# Recognizing the cyclophilin TM1367-like domain

A tryptophan on a beta strand marks this site on the cyclophilin TM1367-like domain-containing protein from Thermoplasmata. Around it lie further aromatic side chains, a few charged ones and a proline-bearing loop.

Target: MDILCDVDGGISLKIRVREDATPTTEALLSALPFEGCASRWGDEVYFGAPFHTLLEEDARADMDVGEVAYWPDGDALALFFGKTPASIDDRPRAYSKCNVVGRMVSDPTILGAVRPGTRIRLSRL

Starting minibinder, 92 residues: NEEDENEEVLFPLKIFLPNDTDPEKVLKILREVLGIESITRIEFSDDTYFVGKEDGQSYYFNYSEYGDEIILTIFGKMPRSTAKKLTKKLKQ

Predicted complex (target, then binder):
Amino acid sequence: MDILCDVDGGISLKIRVREDATPTTEALLSALPFEGCASRWGDEVYFGAPFHTLLEEDARADMDVGEVAYWPDGDALALFFGKTPASIDDRPRAYSKCNVVGRMVSDPTILGAVRPGTRIRLSRL
Amino acid sequence: NEEDENEEVLFPLKIFLPNDTDPEKVLKILREVLGIESITRIEFSDDTYFVGKEDGQSYYFNYSEYGDEIILTIFGKMPRSTAKKLTKKLKQ
């Protein structure tokens, strides 16, 4: 299932939710539509999620470029598009384990223009 | 409640500061309050980040413009009492 991510300033991305349903993907889809205020952490954009789920068995901190994950420690969704302050190589790395919910199918590098405080909105396509 | 003072704060901790805040004062206070032994500066496309180490704990922090203020963002677990002390010292 694909969902739409709109960021104020004309940025729009499509996110493909992982096919194998998890408690986190179910919570995400049930909460749509919702919005938050973007924060930056290197090549990561994150914003508050209006749901909370526990760490899942396949939770990890090491990410690939384009992955979208839920971060329980901060109750946030994170969009990874490159290195973060926690990275040990060129790959994204979350501060702590996250539940992966999907991937951006649009070019995620456009998120480099996102400034802290920008409104970000998730909705069904 | 006094018992709540020992609970760890949800992170990231965000502290709003005047836009003329001295960065060296911020680093000094962070080092003192969090007990940071060493600080590494790391440049990213969006900001300059600092990594502080204390007894196996890593703190990641940066400060950047946020409207007419500076927002100091700290990734790292600390007791609520420590977060309150840090905020108070930074706003003095």
């Amino acid at each position: 299932m694909d969902i739409l991510c709109d960021v104020d300033g004309g940025i729009s991305l499509k996110i493909r939710v992982r096919e194998d349903a998890t408690p986190t993907t179910e919570a995400l889809l049930s909460a749509l539509p919702f919005e938050g205020c973007a924060s930056r952490w290197g090549d990561e954009v994150y914003f508050g999620a209006p749901f909370h789920t526990l760490l899942e068995e396949d939770a990890r901190a090491d990410m690939d470029v384009g992955e979208v994950a839920y971060w329980p420690d901060g109750d946030a969704l994170a969009l990874f598009f490159g290195k973060t302050p926690a990275s040990i190589d060129d790959r994204p790395r979350a501060y702590s384990k996250c539940n992966v919910v999907g991937r951006m199918v649009s070019d995620p590098t456009i998120l480099g223009a996102v400034r802290p405080g920008t409104r970000i909105r998730l909705s069904r396509l | 409640n006094e018992e709540d003072e020992n609970e760890e704060v949800l992170f990231p901790l965000k502290i709003f500061l005047p836009n003329d805040t001295d960065p060296e004062k911020v680093l000094k206070i962070l080092r003192e309050v969090l007990g940071i032994e060493s600080i590494t500066r790391i440049e990213f496309s969006d900001d300059t980040y600092f990594v502080g180490k204390e007894d196996g704990q890593s703190y990641y922090f940066n400060y950047s413009e946020y409207g007419d203020e500076i927002i100091l963002t700290i990734f790292g677990k600390m007791p609520r009492s420590t977060a309150k002390k840090l905020t108070k010292k930074l706003k003095q």

All structures and outcomes here come from computational prediction, and real binding may differ.

That tryptophan is the target's W41. Each design makes substitutions in the binder and is compared with the baseline, the best design so far, initially the starting sequence.

## 1. F44Y and D46N

In a binder loop, F44 rests against target G42, K83, T84 and P85, while D46 touches R40 and hydrogen-bonds to the G42 backbone. The pair is predicted to diminish binding sharply. No reliable complex emerges; the added hydroxyl or the lost charge beside R40 could be responsible.

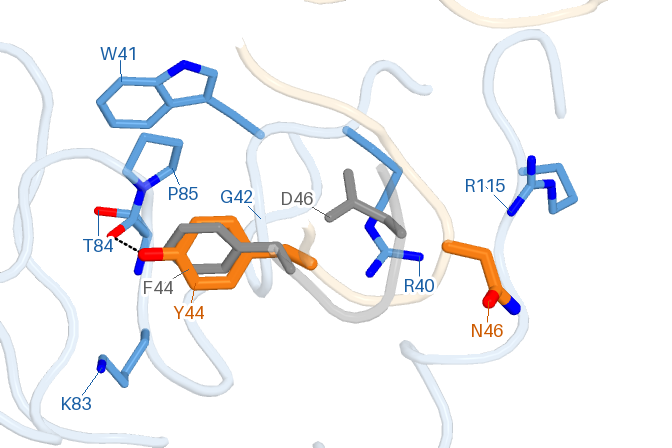
F44Y and D46N near target R40, G42 and P85, with old side chains gray, new ones orange and target residues blue. These views use one predicted model apiece and draw its polar contacts as dashes; the text follows the consensus of the predictions, so the two can differ.

## 2. Y60R and F75Y

Both are strand positions touching target W41 and Y95; Y60 also reaches P85 and A86, and F75 reaches Y46 and W71. A large drop in binding is predicted, and the binder's placement becomes uncertain. This largely nonpolar surface may accommodate a charge or an extra hydroxyl poorly.

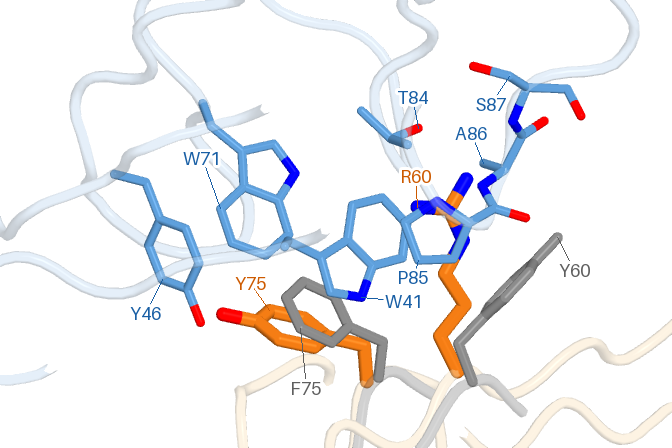
Y60R and F75Y, overlaid on the baseline pose, near target W41, W71 and P85.

## 3. I42Q and Y49F

Binder I42 grazes target P85, while Y49 contacts W41 and P85 and hydrogen-bonds to the G42 backbone. These substitutions are predicted to diminish binding greatly. Q42 bonds to the P85 backbone, but F49, lacking a hydroxyl, loses its bond to G42, as does D46. Those anchors may outweigh the new one.

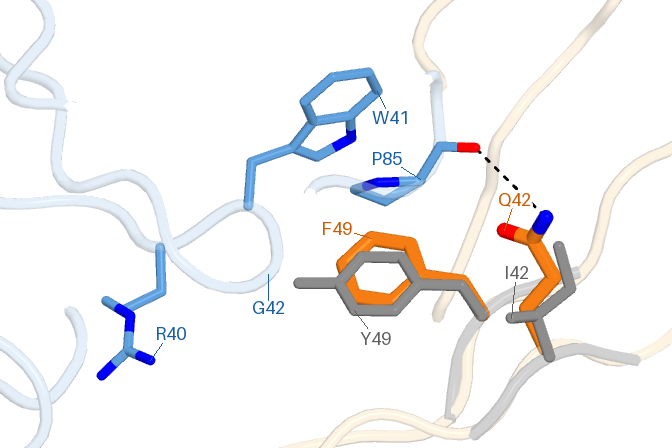
I42Q and Y49F beside target W41, G42 and P85.

## 4. S45A and E65V

Binder S45 brushes target R40 and D43; E65 has no lasting contact. Predicted binding falls steeply. Neither new residue engages the target, D46 leaves R40, and binder F11 leaves D73 and Y95 as L10 meets D73. The effect may be indirect, since the replaced residues had so little contact.

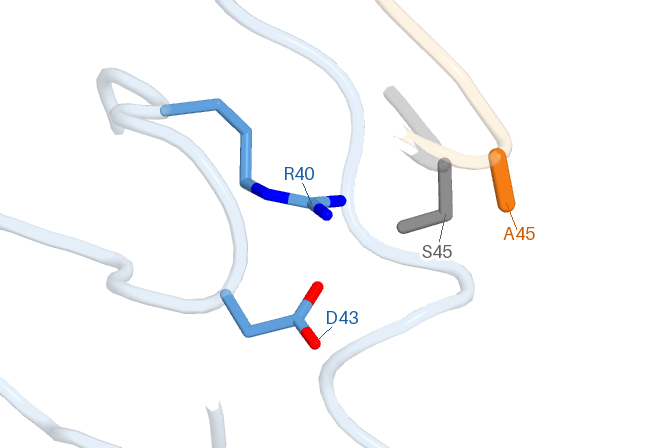
S45A near target R40 and D43.

## 5. D46E and F75Y

Binder D46 bonds to the target's G42 backbone, and F75 sits among W41, Y46, W71 and Y95. Enlarging both is predicted to diminish binding severely, leaving no dependable arrangement. As in design 2, a hydroxyl among the target's rings is a suspect, though it is not tested alone.

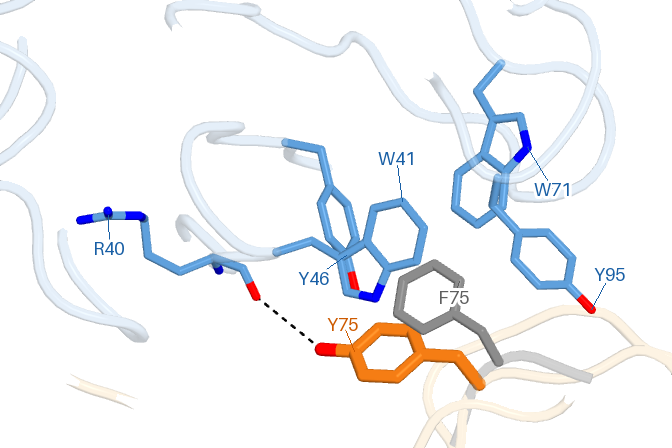
F75Y among target W41, Y46, W71 and Y95.

## 6. Q57R and F75M

Binder Q57 makes no persistent contact, whereas F75 meets the target's aromatic cluster. Predicted binding is essentially unchanged, and the baseline stays. R57 remains unengaged, M75 keeps W41, W71 and Y95 but misses Y46, and binder L10 replaces F11 against D73 and Y95. A flexible nonpolar side chain can apparently stand in for the ring.

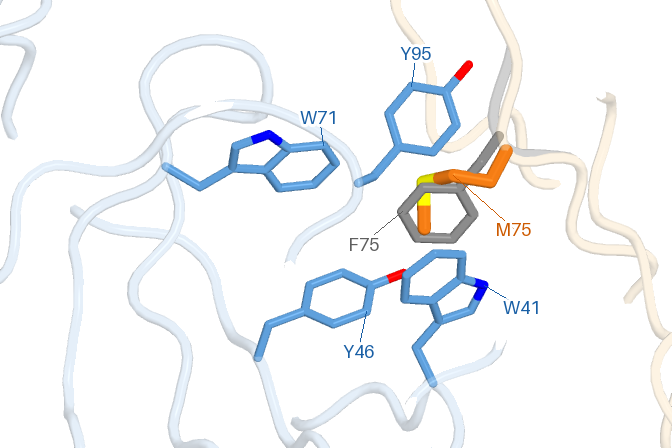
F75M facing target W41, Y46, W71 and Y95.

## 7. Y49L and Y60L

Both binder tyrosines lie against target W41 and P85, with Y49 also bonding to G42. The leucines are predicted to diminish binding drastically. No convincing complex forms, perhaps because leucine supplies neither a broad ring face nor a hydroxyl.

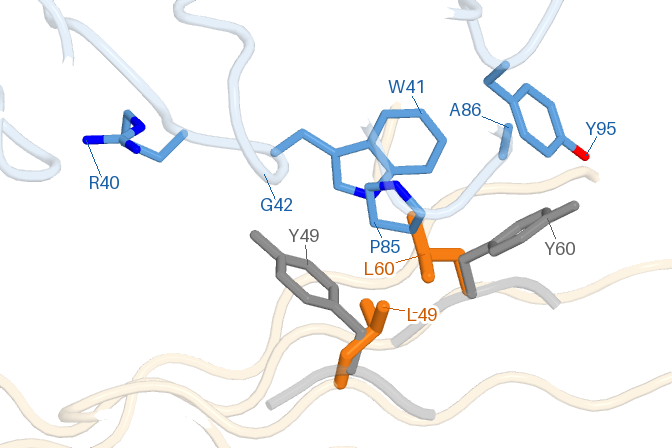
Y49L and Y60L, overlaid on the baseline pose, near target W41, G42 and P85.

## 8. F44L and Y60N

Binder F44 covers target G42 and K83 through P85, and Y60 spans W41, P85, A86 and Y95. This design is predicted to diminish binding. L44 keeps the same partners, but N60 loses P85 and A86, and D46 detaches from R40 and G42. Asparagine may be too short to bridge this surface.

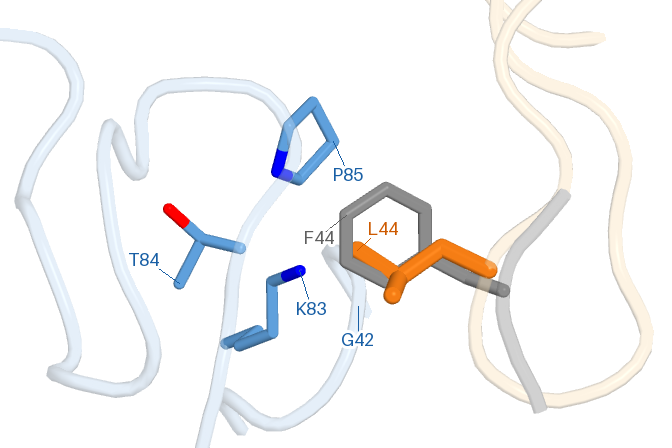
F44L against target G42, K83, T84 and P85.

## 9. K14D and F75N

Binder K14 hydrogen-bonds to target S39, and F75 nestles against W41 and its aromatic neighbours. The prediction is much weaker binding, with no settled placement. Asparagine probably suits the rings poorly, although the charge reversal may contribute.

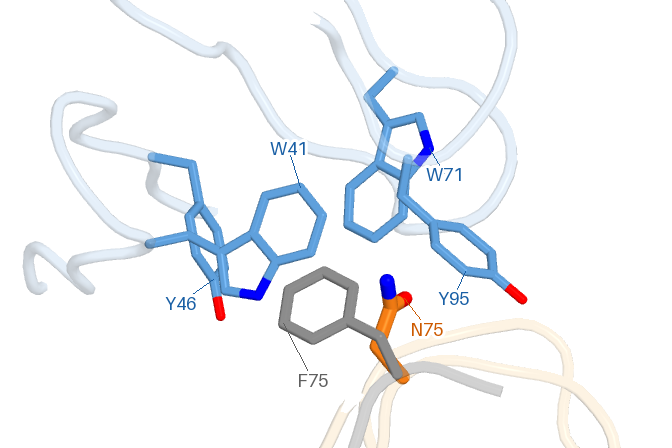
F75N, overlaid on the baseline pose, among target W41, Y46, W71 and Y95.

## 10. F75N and K77R

Binder F75 occupies the aromatic cluster, while K77, in the following loop, skims target Y95. Together the substitutions are predicted to diminish binding heavily. The complex is again unresolved, and since K77R preserves charge, suspicion falls mainly on the small, polar N75.

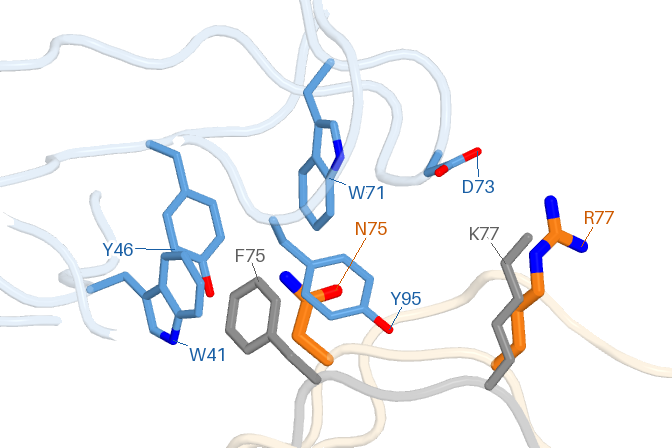
F75N and K77R, overlaid on the baseline pose, near target W71, D73 and Y95.

## 11. L10V and F44M

Binder L10 has no stable partner, and F44 lies on target G42 and K83 through P85. The pair is predicted to boost binding and becomes the baseline. V10 takes over D73 and Y95 from F11, while M44 retains the phenylalanine's partners. Methionine may mould better to the loop, but either substitution could supply the gain.

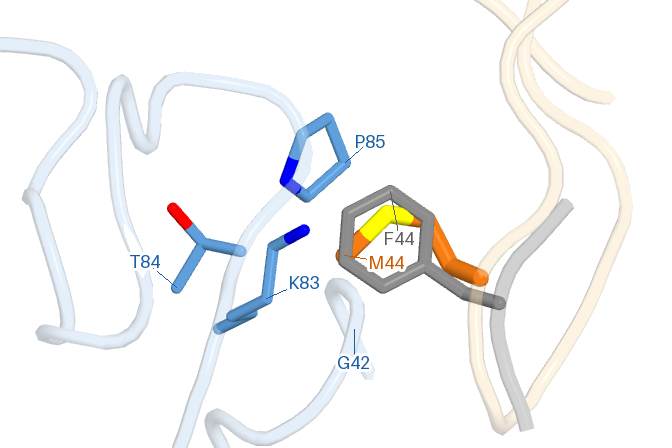
F44M against target G42, K83, T84 and P85.

## 12. K14Y and S45Y

In the new baseline, K14 hydrogen-bonds to target S39 and S45 to D43. With tyrosine at both positions, expected binding drops sharply. Y14 bonds to target Y46 instead, and Y45 finds no partner. A bulky ring may be unable to reproduce serine's short-range bond.

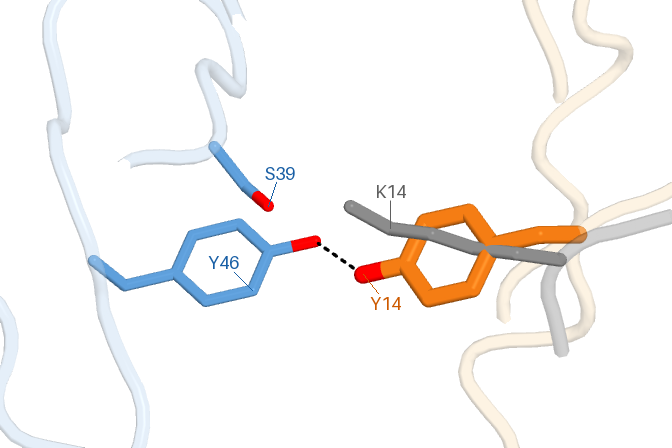
K14Y near target S39 and Y46.

## 13. K14S and Y49T

Binder K14 reaches target S39, while Y49 touches W41 and P85 and bonds to G42. Shortening both is predicted to diminish binding greatly, and no trustworthy complex results. Threonine has a hydroxyl but probably cannot place it where tyrosine does.

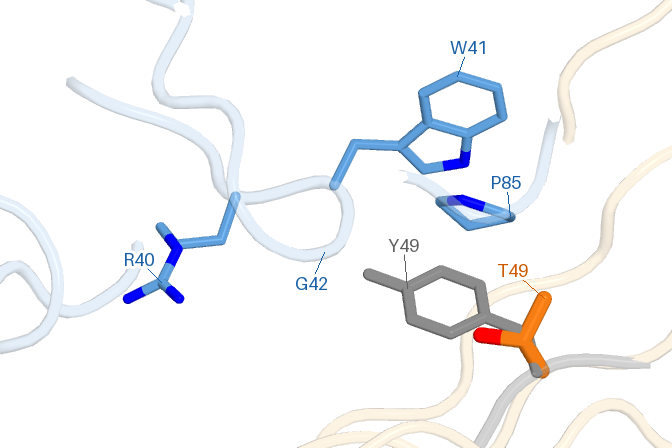
Y49T near target W41, G42 and P85.

## 14. K14A and D46E

Binder K14 bonds to target S39, and D46 engages R40 and the G42 backbone. Here the model predicts diminished binding. A14 loses contact; E46 keeps the backbone bond and adds a salt bridge to R40, but approaches the negative D43. Repulsion or the missing lysine may outweigh the bridge.

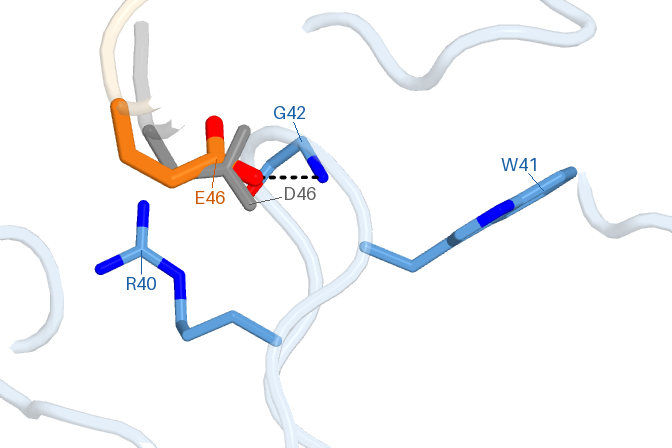
D46E beside target R40, W41 and G42.

## 15. S58T and N62Q

On the same binder strand, S58 lightly touches target Y95 and N62 has no regular partner. A boost in binding is predicted, and both substitutions join the baseline. T58 still only grazes Y95, but the longer Q62 hydrogen-bonds to the R40 backbone, and S45 also bonds to R40. These gains plausibly outweigh the loss of K14's bond to S39 and V10's contact with Y95.

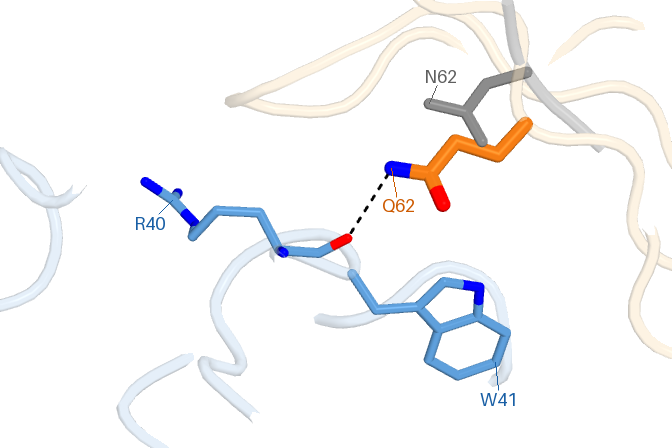
N62Q beside target R40 and W41.

## 16. Q57R and K77Y

Binder Q57 now hydrogen-bonds to target Y95, which K77 brushes. The combination is predicted to diminish binding substantially. Y77 rests on Y95 and bonds to D73, but R57 disengages, and S45 and Q62 release R40. Unlike in design 6, replacing Q57 removes a bond, which may account for part of the cost.

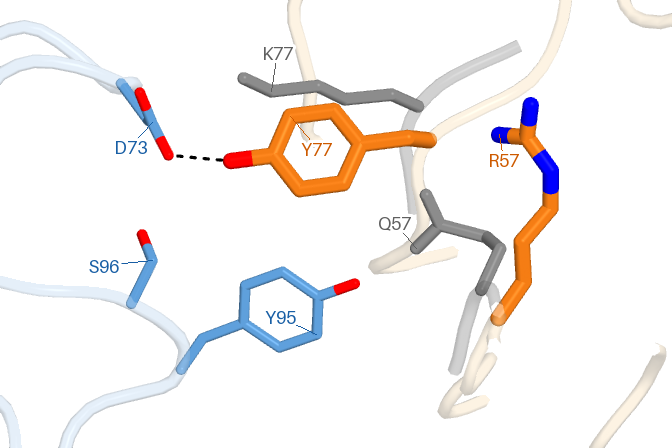
Q57R and K77Y near target D73, Y95 and S96.

## 17. F11Y and M44T

In this baseline F11 again contacts target D73 and Y95, and M44 covers G42 and K83 through P85. Binding is predicted to diminish steeply. Y11 loses its partners and T44 keeps only P85, which binder I42 now also touches. Threonine is probably too short to cover the loop, though Y11 may share the cost.

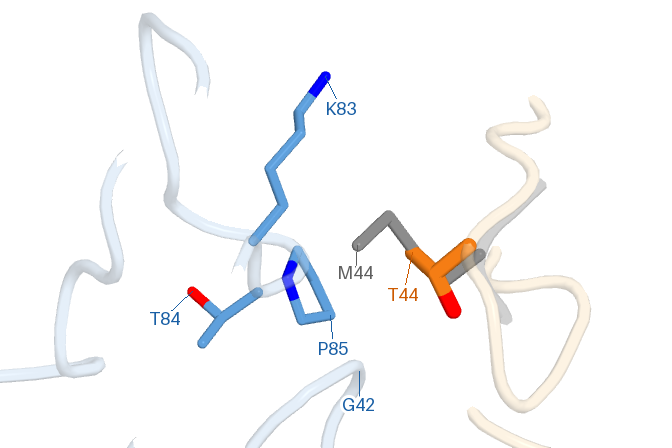
M44T near target G42, K83, T84 and P85.

## What the target asks of a binder

Design 15 is the best overall, carrying L10V, F44M, S58T and N62Q, and is predicted to bind far better than the starting sequence.

Final sequence: NEEDENEEVVFPLKIFLPNDTDPEKVLKILREVLGIESITRIEMSDDTYFVGKEDGQTYYFQYSEYGDEIILTIFGKMPRSTAKKLTKKLKQ

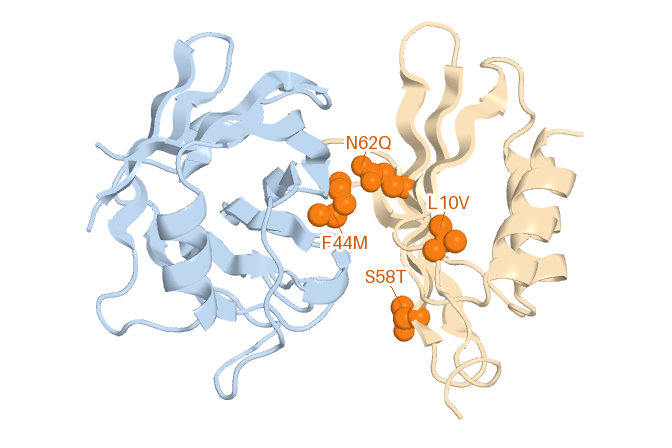
The final complex, with the target pale blue, the binder pale orange and side chains that differ from the start as orange spheres.

The predictions favor nonpolar cover around target W41: tyrosines at binder positions 49 and 60, and phenylalanine at 75, where methionine also seems tolerated. Binder F11 adds contact with D73 and Y95, and the target loop around P85 suits a long nonpolar side chain such as M44.

They also favor well-placed hydrogen bonds, from binder D46 and Y49 to the G42 backbone, Q62 to the R40 backbone, S45 to R40 and D43, and Q57 and the G76 backbone to Y95.

Because substitutions come in pairs, individual effects remain inferences. Still, the predictions argue against polar groups at binder position 75, short polar residues at 44, replacing Y49 or Y60, and trading the bonds around target R40 and G42 for new contacts elsewhere.